# Reviewing a minibinder for human C11orf68

The site considered here on human UPF0696 protein C11orf68 poses a problem of mixed chemistry. Leucine, isoleucine and valine lie among arginines, acidic residues and asparagines, spread over helices, strands and loops. A binder must cover the nonpolar surface while leaving the neighbouring polar groups either in water or with suitable partners.

Target sequence: EDGFTAEHLAAEAMAADMDPWLVFDARTTPATELDAWLAKYPPSQVTRYGDPGSPNSEPVGWIAVYGQGYSPNSGDVQGLQAAWEALQTSGRPITPGTLRQLAITHHVLSGKWLMHLAPGFKLDHAWAGIARAVVEGQLQVAKVSPRAKEGGRQVICVYTDDFTDRLGVLEADSAIRAAGIKCLLTYKPDVYTYLGIYRANRWHLCPTLYESRFQLGGSARGSRVLDRANNVELT

Starting minibinder, 82 residues: SETIEVTVTEETSPEEVAEEIVKALEEGAEKVRLTAEGPEAVERAFEAIAEVAKRLGRKVTITFRIREEDGKVKVTITISLE

Folding the sequences together gives this model.
Amino acid sequence: EDGFTAEHLAAEAMAADMDPWLVFDARTTPATELDAWLAKYPPSQVTRYGDPGSPNSEPVGWIAVYGQGYSPNSGDVQGLQAAWEALQTSGRPITPGTLRQLAITHHVLSGKWLMHLAPGFKLDHAWAGIARAVVEGQLQVAKVSPRAKEGGRQVICVYTDDFTDRLGVLEADSAIRAAGIKCLLTYKPDVYTYLGIYRANRWHLCPTLYESRFQLGGSARGSRVLDRANNVELT
Amino acid sequence: SETIEVTVTEETSPEEVAEEIVKALEEGAEKVRLTAEGPEAVERAFEAIAEVAKRLGRKVTITFRIREEDGKVKVTITISLE
């Protein structure tokens, strides 16, 4: 049941990746145009398939903002996948360290903080804050899902370029909190996505590397972060 | 005065540092403070912290401070048990 549901969600995510995206690209668009763009395309109103009355007439897979320093680089994904196949037949133990080393060797280092919000003002406000942080240079790249027909929660993904760089991942968490985000955040390296490793997997690997919870007062970070692999809580 | 200071470099053995940290905490130190400069030293410090958590069999809580001085990144990590 859950595995069946997870495969369905993965297929929908792949389809969204292949459909057109709405992009504000700070590398080619002046920052002064961001507020108008945000007002035109609030994620709670941009529909997945271009419903009547929405700001988009065509399907939209993702709404994205690219920062000035954004440089797309997926790394050696094909080599990663080949090495993963060989490893599975080698008899060597498969651990989180195994996945980390594969990611390093093949330069597949990106990852993302995720947050899930219901359609409405809170989602649109959170997205606007994230988008401004990207354009201002505190974050590199973010995307948000459009509104689905069913009206379920939408996801904001905030990318970092190296999940093995704990400092960079934690700095992104801090920048998200500085944008006023108070909901639960989870961090997932892209290597798990490229290898098809989801929550229910036969190696009992946890694709969520960190969890971040907002913390009122007392914390220099503004959040409490749990490293799920090493059982370390950062405050 | 009950804070134990440890400097971590890229050549530091995470297991030896972890043993020092565990001993200090078991002997009643309130805090252990690790200082690391540069990305390799920081990685060694986190490897040591993970080993501490494994040896103690419990969650380890850290406070984490980043400073940039003259283009160098310095990190101070304070370890406490919770």
């Amino acid at each position: 049941e859950d595995g069946f549901t997870a495969e369905h969600l993965a297929a929908e995510a792949m389809a969204a990746d292949m459909d057109p995206w709405l992009v504000f690209d700070a590398r080619t668009t002046p920052a002064t145009e961001l507020d108008a763009w945000l007002a035109k395309y609030p994620p709670s109103q941009v529909t997945r398939y271009g419903d009547p009355g929405s700001p988009n007439s065509e399907p939209v897979g993702w709404i994205a903002v690219y920062g000035q320093g954004y440089s797309p680089n997926s790394g050696d994904v094909q080599g990663l996948q080949a090495a993963w196949e060989a490893l599975q037949t080698s008899g060597r133990p498969i651990t989180p360290g195994t996945l980390r080393q594969l990611a390093i060797t093949h330069h597949v280092l990106s990852g993302k903080w995720l947050m899930h919000l219901a359609p409405g003002f809170k989602l649109d406000h959170a997205w606007a804050g994230i988008a401004r942080a990207v354009v201002e240079g505190q974050l590199q790249v973010a995307k948000v899902s459009p509104r689905a027909k069913e009206g379920g929660r939408q996801v904001i993904c905030v990318y970092t370029d190296d999940f093995t760089d704990r400092l960079g991942v934690l700095e992104a968490d801090s920048a998200i909190r500085a944008a006023g985000i108070k909901c639960l955040l989870t961090y997932k390296p892209d290597v798990y996505t490229y290898l098809g490793i989801y929550r229910a997997n036969r190696w009992h690997l946890c694709p969520t590397l960190y969890e971040s919870r907002f913390q009122l007062g007392g914390s220099a970070r503004g959040s409490r972060v749990l490293d799920r692999a090493n059982n370390v809580e950062l405050t | 005065s009950e804070t134990i200071e440890v400097t971590v470099t890229e050549e530091t053995s995470p297991e030896e540092v972890a043993e020092e940290i565990v001993k200090a905490l078991e002997e009643g130190a309130e805090k252990v403070r690790l200082t690391a400069e540069g990305p390799e030293a920081v990685e060694r410090a986190f490897e040591a912290i993970a080993e501490v958590a494994k040896r103690l069999g419990r969650k380890v809580t850290i406070t984490f401070r980043i400073r940039e001085e003259d283009g160098k990144v310095k990190v101070t990590i304070t370890i406490s048990l919770e």

Every structure and binding effect described here was computed, not measured. Each trial modified the best design so far, called the parent, and all replacements were in the binder.

## Trial 1: F46->Q + I62->R

Polar side chains replaced F46 in helix 2 and I62 in strand 3. Neither old residue had assignable contacts, because the starting design could not be placed reliably on the target.

The variant fared as poorly in silico as its parent. It also lacked a dependable binding mode, so the contacts offered no explanation, and both replacements were dropped.

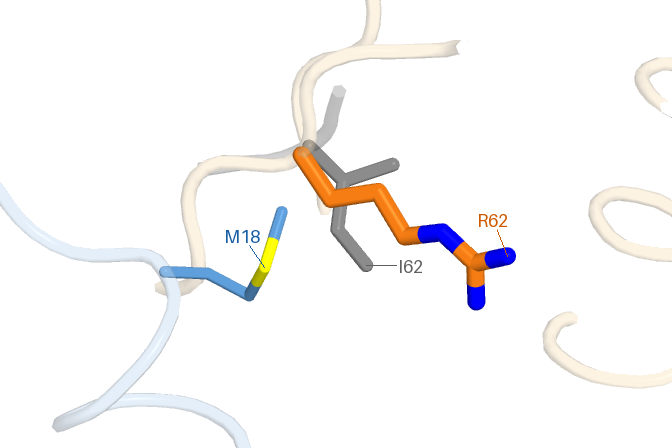
I62->R near target M18, with the old binder laid onto the new pose, the old side chain in gray, the new one in orange and the target residue in blue. Only one of the repeated predictions is pictured each time, with dashes for its possible hydrogen bonds; the discussion ignores those that don't recur across predictions.

## Trial 2: A50->L + E68->Y

Leucine enlarged A50 in helix 2, and tyrosine replaced the acidic E68 in strand 3. The old residues had no established target partners.

Computed binding stayed equally poor. The added nonpolar surface produced no convincing complex, and the starting design remained the parent.

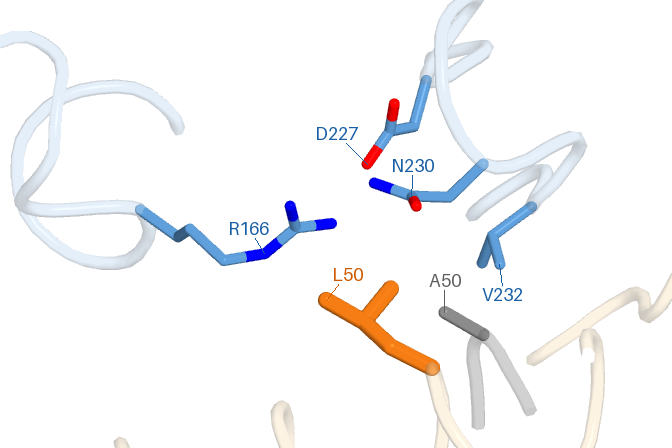
A50->L with target R166, D227, N230 and V232.

## Trial 3: P39->R

P39 in helix 2, likewise without defined contacts, became a long, positively charged arginine.

Predicted affinity was no better than before. The binder's placement remained uncertain, so no partner could be assigned to the arginine, and the variant was set aside.

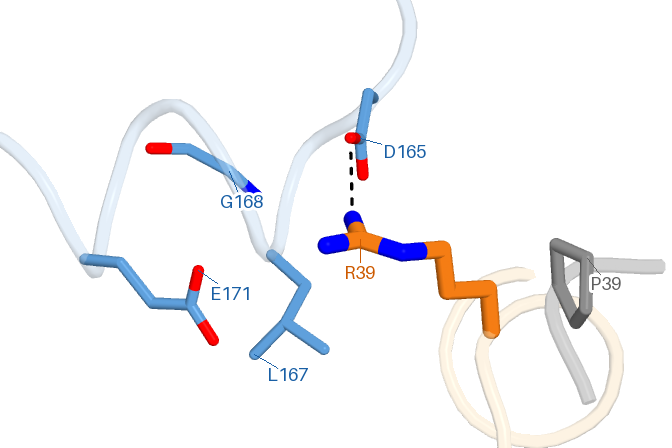
P39->R with target D165, L167, G168 and E171.

## Trial 4: K59->R + I77->Y

Arginine replaced K59 in strand 3, and tyrosine replaced I77 in strand 4. Neither old side chain had a reliable position relative to the target.

The modelled interaction got far stronger, and a well-defined complex appeared. R59 lay against target L226, N231 and E233 and hydrogen bonded to N231, while Y77 made no consistent target contact. The backbone of binder V60 paired with that of target N231 and E233, as neighbouring strands do in a sheet. Arginine may have helped settle this pairing, or tyrosine may have acted indirectly, but the trial could not separate them. Both were carried forward.

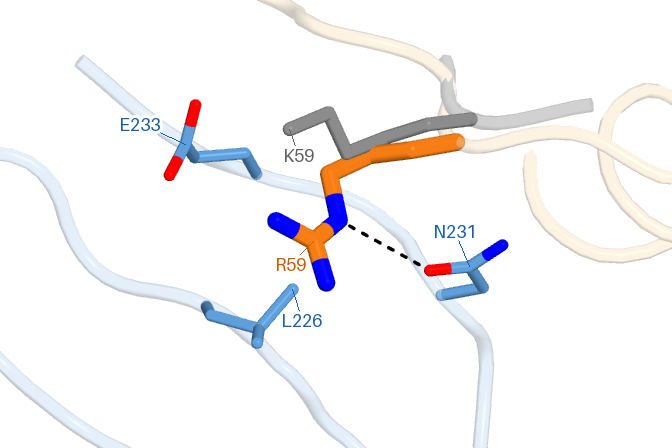
K59->R with target L226, N231 and E233.

## Trial 5: V60->I

V60 in strand 3, whose backbone bonded to target N231 and E233, became the slightly larger isoleucine.

Predicted affinity hardly moved, and the parent was retained. I60 kept the same bonds, binder F64 gained a backbone hydrogen bond with target T235, and binder R59 lost its packing against target E233. Valine and isoleucine both suit strands, which probably made them interchangeable at a position that worked mainly through its backbone.

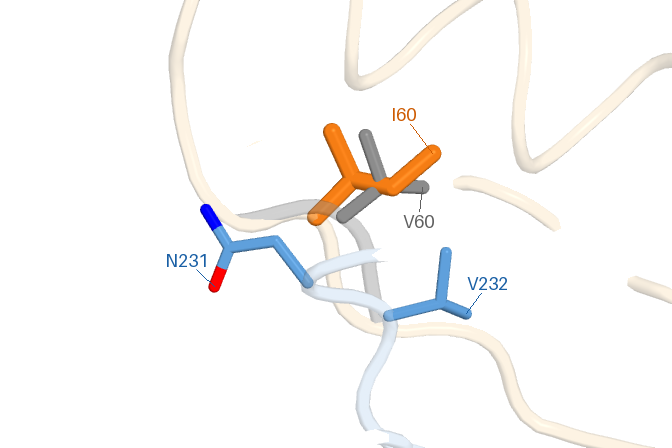
V60->I with target N231 and V232.

## Trial 6: E43->D + R59->T

Aspartate shortened E43 in helix 2, which had formed a salt bridge with target R166. Threonine replaced R59, which had touched target L226, N231 and E233.

Computed binding went down, so neither replacement was kept. D43 had no lasting target contact, and T59 retained only the packing and hydrogen bond with target N231. New contacts from binder A53 and R58 to that asparagine did not compensate. Both shorter side chains probably lacked reach, although the loss could not be divided between them.

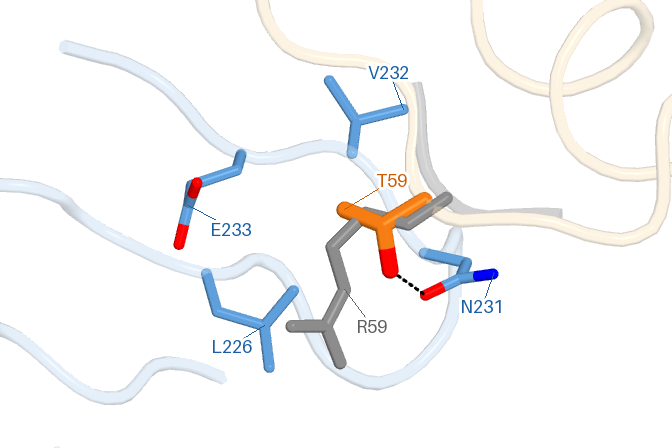
R59->T with target L226, N231, V232 and E233.

## Trial 7: V60->I + I66->K

Isoleucine again replaced the backbone-paired V60. Farther along strand 3, lysine replaced I66, which had rested against target L167.

The pair performed about like the parent in silico and was not adopted. I60 preserved the strand pairing, while K66 stayed against target L167 and added a salt bridge to target D165. Binder E43 also gained one, to target R100. However, binder F46, I49 and R59 lost packing with target D227, V232 and E233, respectively, so gains and losses may have cancelled.

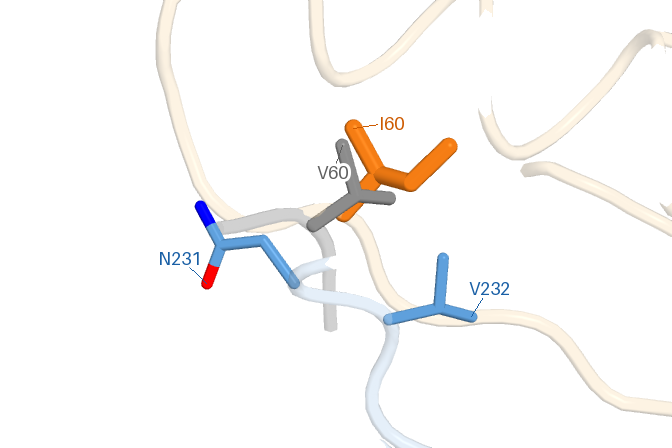
V60->I beside target N231 and V232.

## Trial 8: F46->W + E47->D

In helix 2, tryptophan replaced F46, which had contacted target R166, D227, N230 and V232. Aspartate replaced E47, which had no regular target partner.

Predicted affinity increased, and this variant became the parent. W46 packed against target R166, L170 and V232 and hydrogen bonded to target D227. D47 formed a salt bridge with target R166. Binder E43 gained packing and a hydrogen bond to the backbone of that arginine, though it also approached the like-charged target D165.

Tryptophan offers a broad ring with an NH donor, which plausibly suited a nonpolar patch bordered by an acid. The new salt bridge could also have contributed, and neither replacement was tested alone.

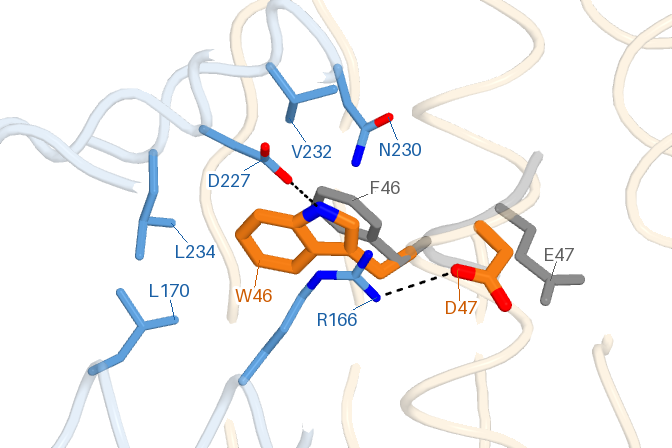
F46->W + E47->D with target R166, L170, D227, N230, V232 and L234.

## Trial 9: R58->Y

Tyrosine replaced R58, a loop residue just before strand 3 that only grazed target N231.

The variant underperformed badly in silico and was discarded. It no longer adopted a dependable position on the target, a loss that the old residue's marginal contact did not explain. An effect on the loop's shape or local charge was possible.

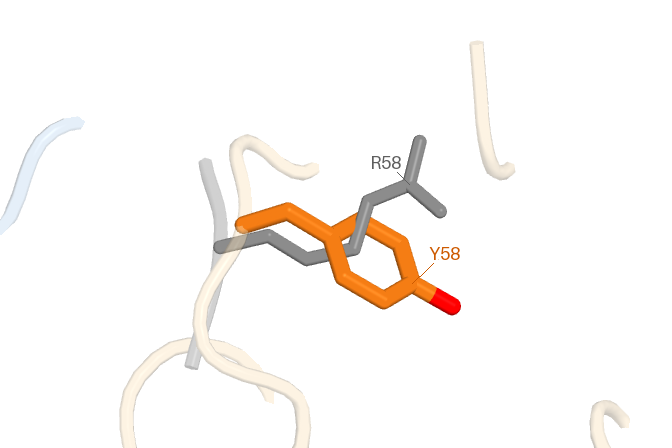
R58->Y with the old binder laid onto the new pose and no target residue close enough to be drawn.

## Trial 10: P39->R + I66->K

Arginine replaced P39 in helix 2, and lysine replaced I66 in strand 3. In this parent, neither old residue touched the target consistently.

Computed binding went up, and both replacements were kept. R39 packed against target D165 and formed a salt bridge with it, K66 paired with target E171, and binder W46 gained packing against target D227. The added positive charges probably complemented this acidic stretch.

Neither replacement had helped in its earlier setting. R39 may have needed an already positioned binder, and K66 may have depended on its neighbours or contributed little.

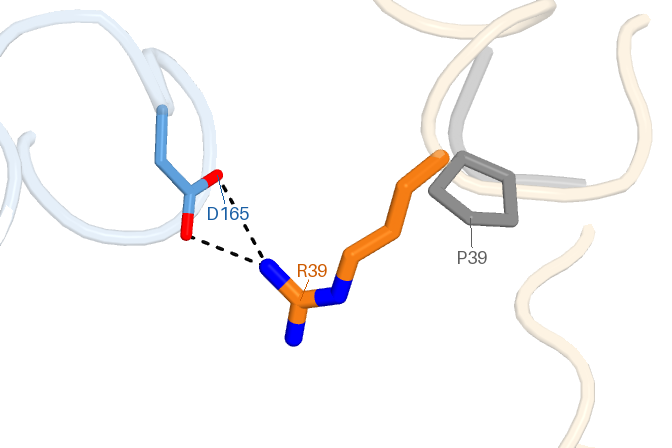
P39->R with target D165.

## Trial 11: A53->S

Serine added a hydroxyl to A53 in helix 2, which had lightly brushed target N230, N231 and V232.

The modelled interaction was essentially unchanged, so alanine stayed. S53 hydrogen bonded to the backbone of target N230 and N231. Those bonds may only have repaid the cost of removing water from the polar groups.

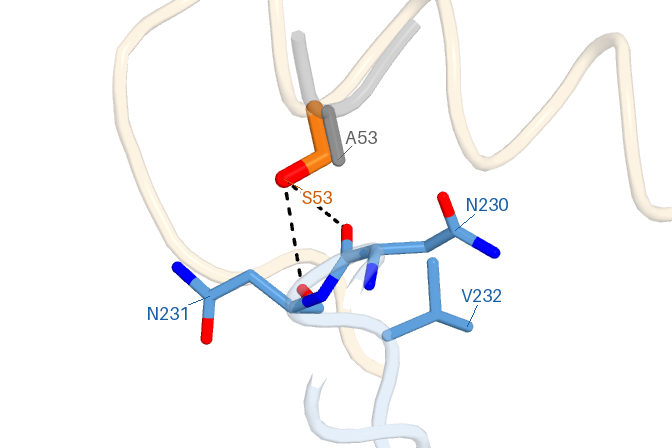
A53->S with target N230, N231 and V232.

## Trial 12: V60->I

Isoleucine was tried in the current parent at V60, whose backbone still paired with target N231 and E233.

Computed binding again held roughly level, and valine was retained. I60 made the same backbone bonds, suggesting that the extra carbon added little.

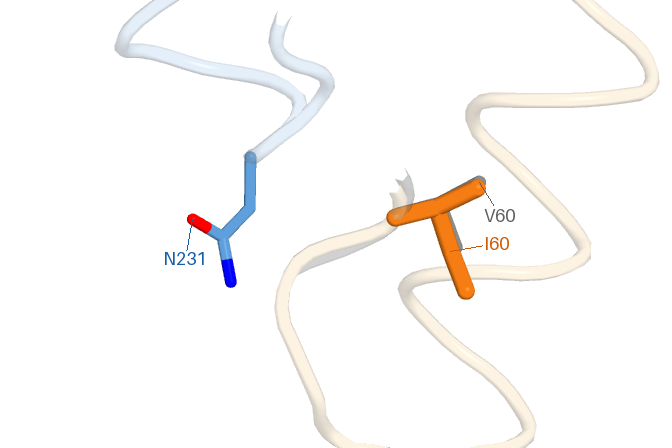
V60->I with target N231.

## Trial 13: R58->Y + V60->I + V75->T

Tyrosine replaced loop residue R58, which skimmed target N231, and isoleucine replaced the backbone-paired V60. Threonine replaced V75 in strand 4, which had only slight contact with target L167.

Predicted affinity decreased sharply, and the parent stood. No reliable complex remained to inspect. R58->Y was the likeliest cause, since it had produced a similar loss alone while V60->I had been neutral, but harm from T75 could not be excluded.

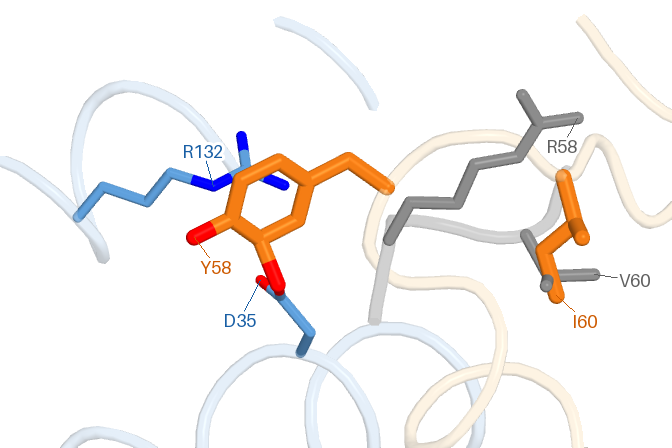
R58->Y + V60->I with target D35 and R132, the old binder laid onto the new pose.

## Trial 14: R59->K + F64->I

In strand 3, lysine returned in place of R59, which had contacted target L226, N231 and E233. Isoleucine replaced F64, which had leaned on target L234.

This variant outperformed the parent in silico and was adopted. K59 packed against target N231 and E233 and formed a salt bridge with E233, despite lying near the positive target R224. I64 packed against target R166 and L167. Binder R39 gained contact with target I104, and binder E43 bridged to target R100 and no longer crowded target D165. In exchange, E43 lost its bond to the backbone of target R166, and binder V42 lost contact with target L167.

Better charge pairing, repacking around the smaller I64, or both could have explained the gain. Arginine at position 59 was evidently dispensable in this setting.

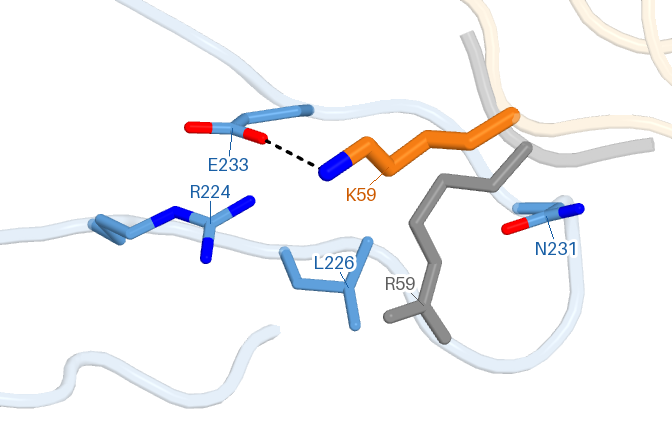
R59->K with target R224, L226, N231 and E233.

## The resulting design

The trial 14 variant was the best overall, with a confidently modelled interface and far higher predicted affinity than the start. It carried P39->R + F46->W + E47->D + F64->I + I66->K + I77->Y.

Final sequence: SETIEVTVTEETSPEEVAEEIVKALEEGAEKVRLTAEGREAVERAWDAIAEVAKRLGRKVTITIRKREEDGKVKVTYTISLE

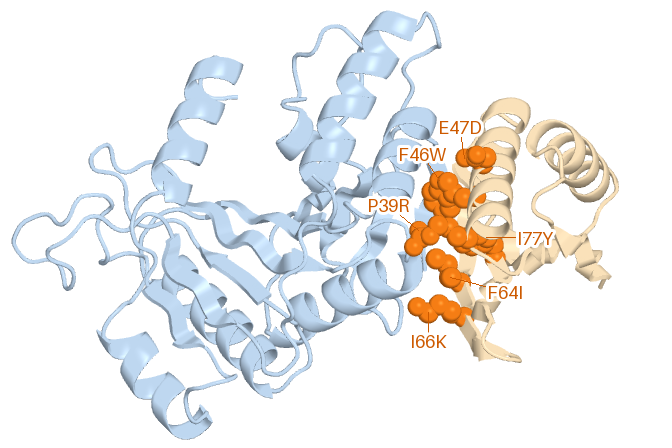
The whole final complex, with the target in pale blue, the binder in pale orange and side chains that differ from the start as orange spheres.

## What this target wants from a binder

The predictions favored a paired strand supported by a helix. In the final model, binder V60 and I62 made backbone bonds along target N231, E233 and T235, and position 60 accepted valine or isoleucine. Binder W46, I49 and I62 together covered target V232 and L234 with aromatic and aliphatic surface, while binder I64 met target R166 and L167.

Complementary charges surrounded that core. The binder's basic R39, K59 and K66 paired with target D162, E233 and D165, respectively. Its acidic E43 and D47 met target R100, and its E43 and Y77 engaged target R166. Several partners shifted between models, so matching regional charge looked more dependable than any single salt bridge.

The predictions argued against tyrosine at binder position 58 and against shortening positions 43 and 59 together to aspartate and threonine. They gave no reason to prefer serine over alanine at position 53, despite its added hydrogen bonds.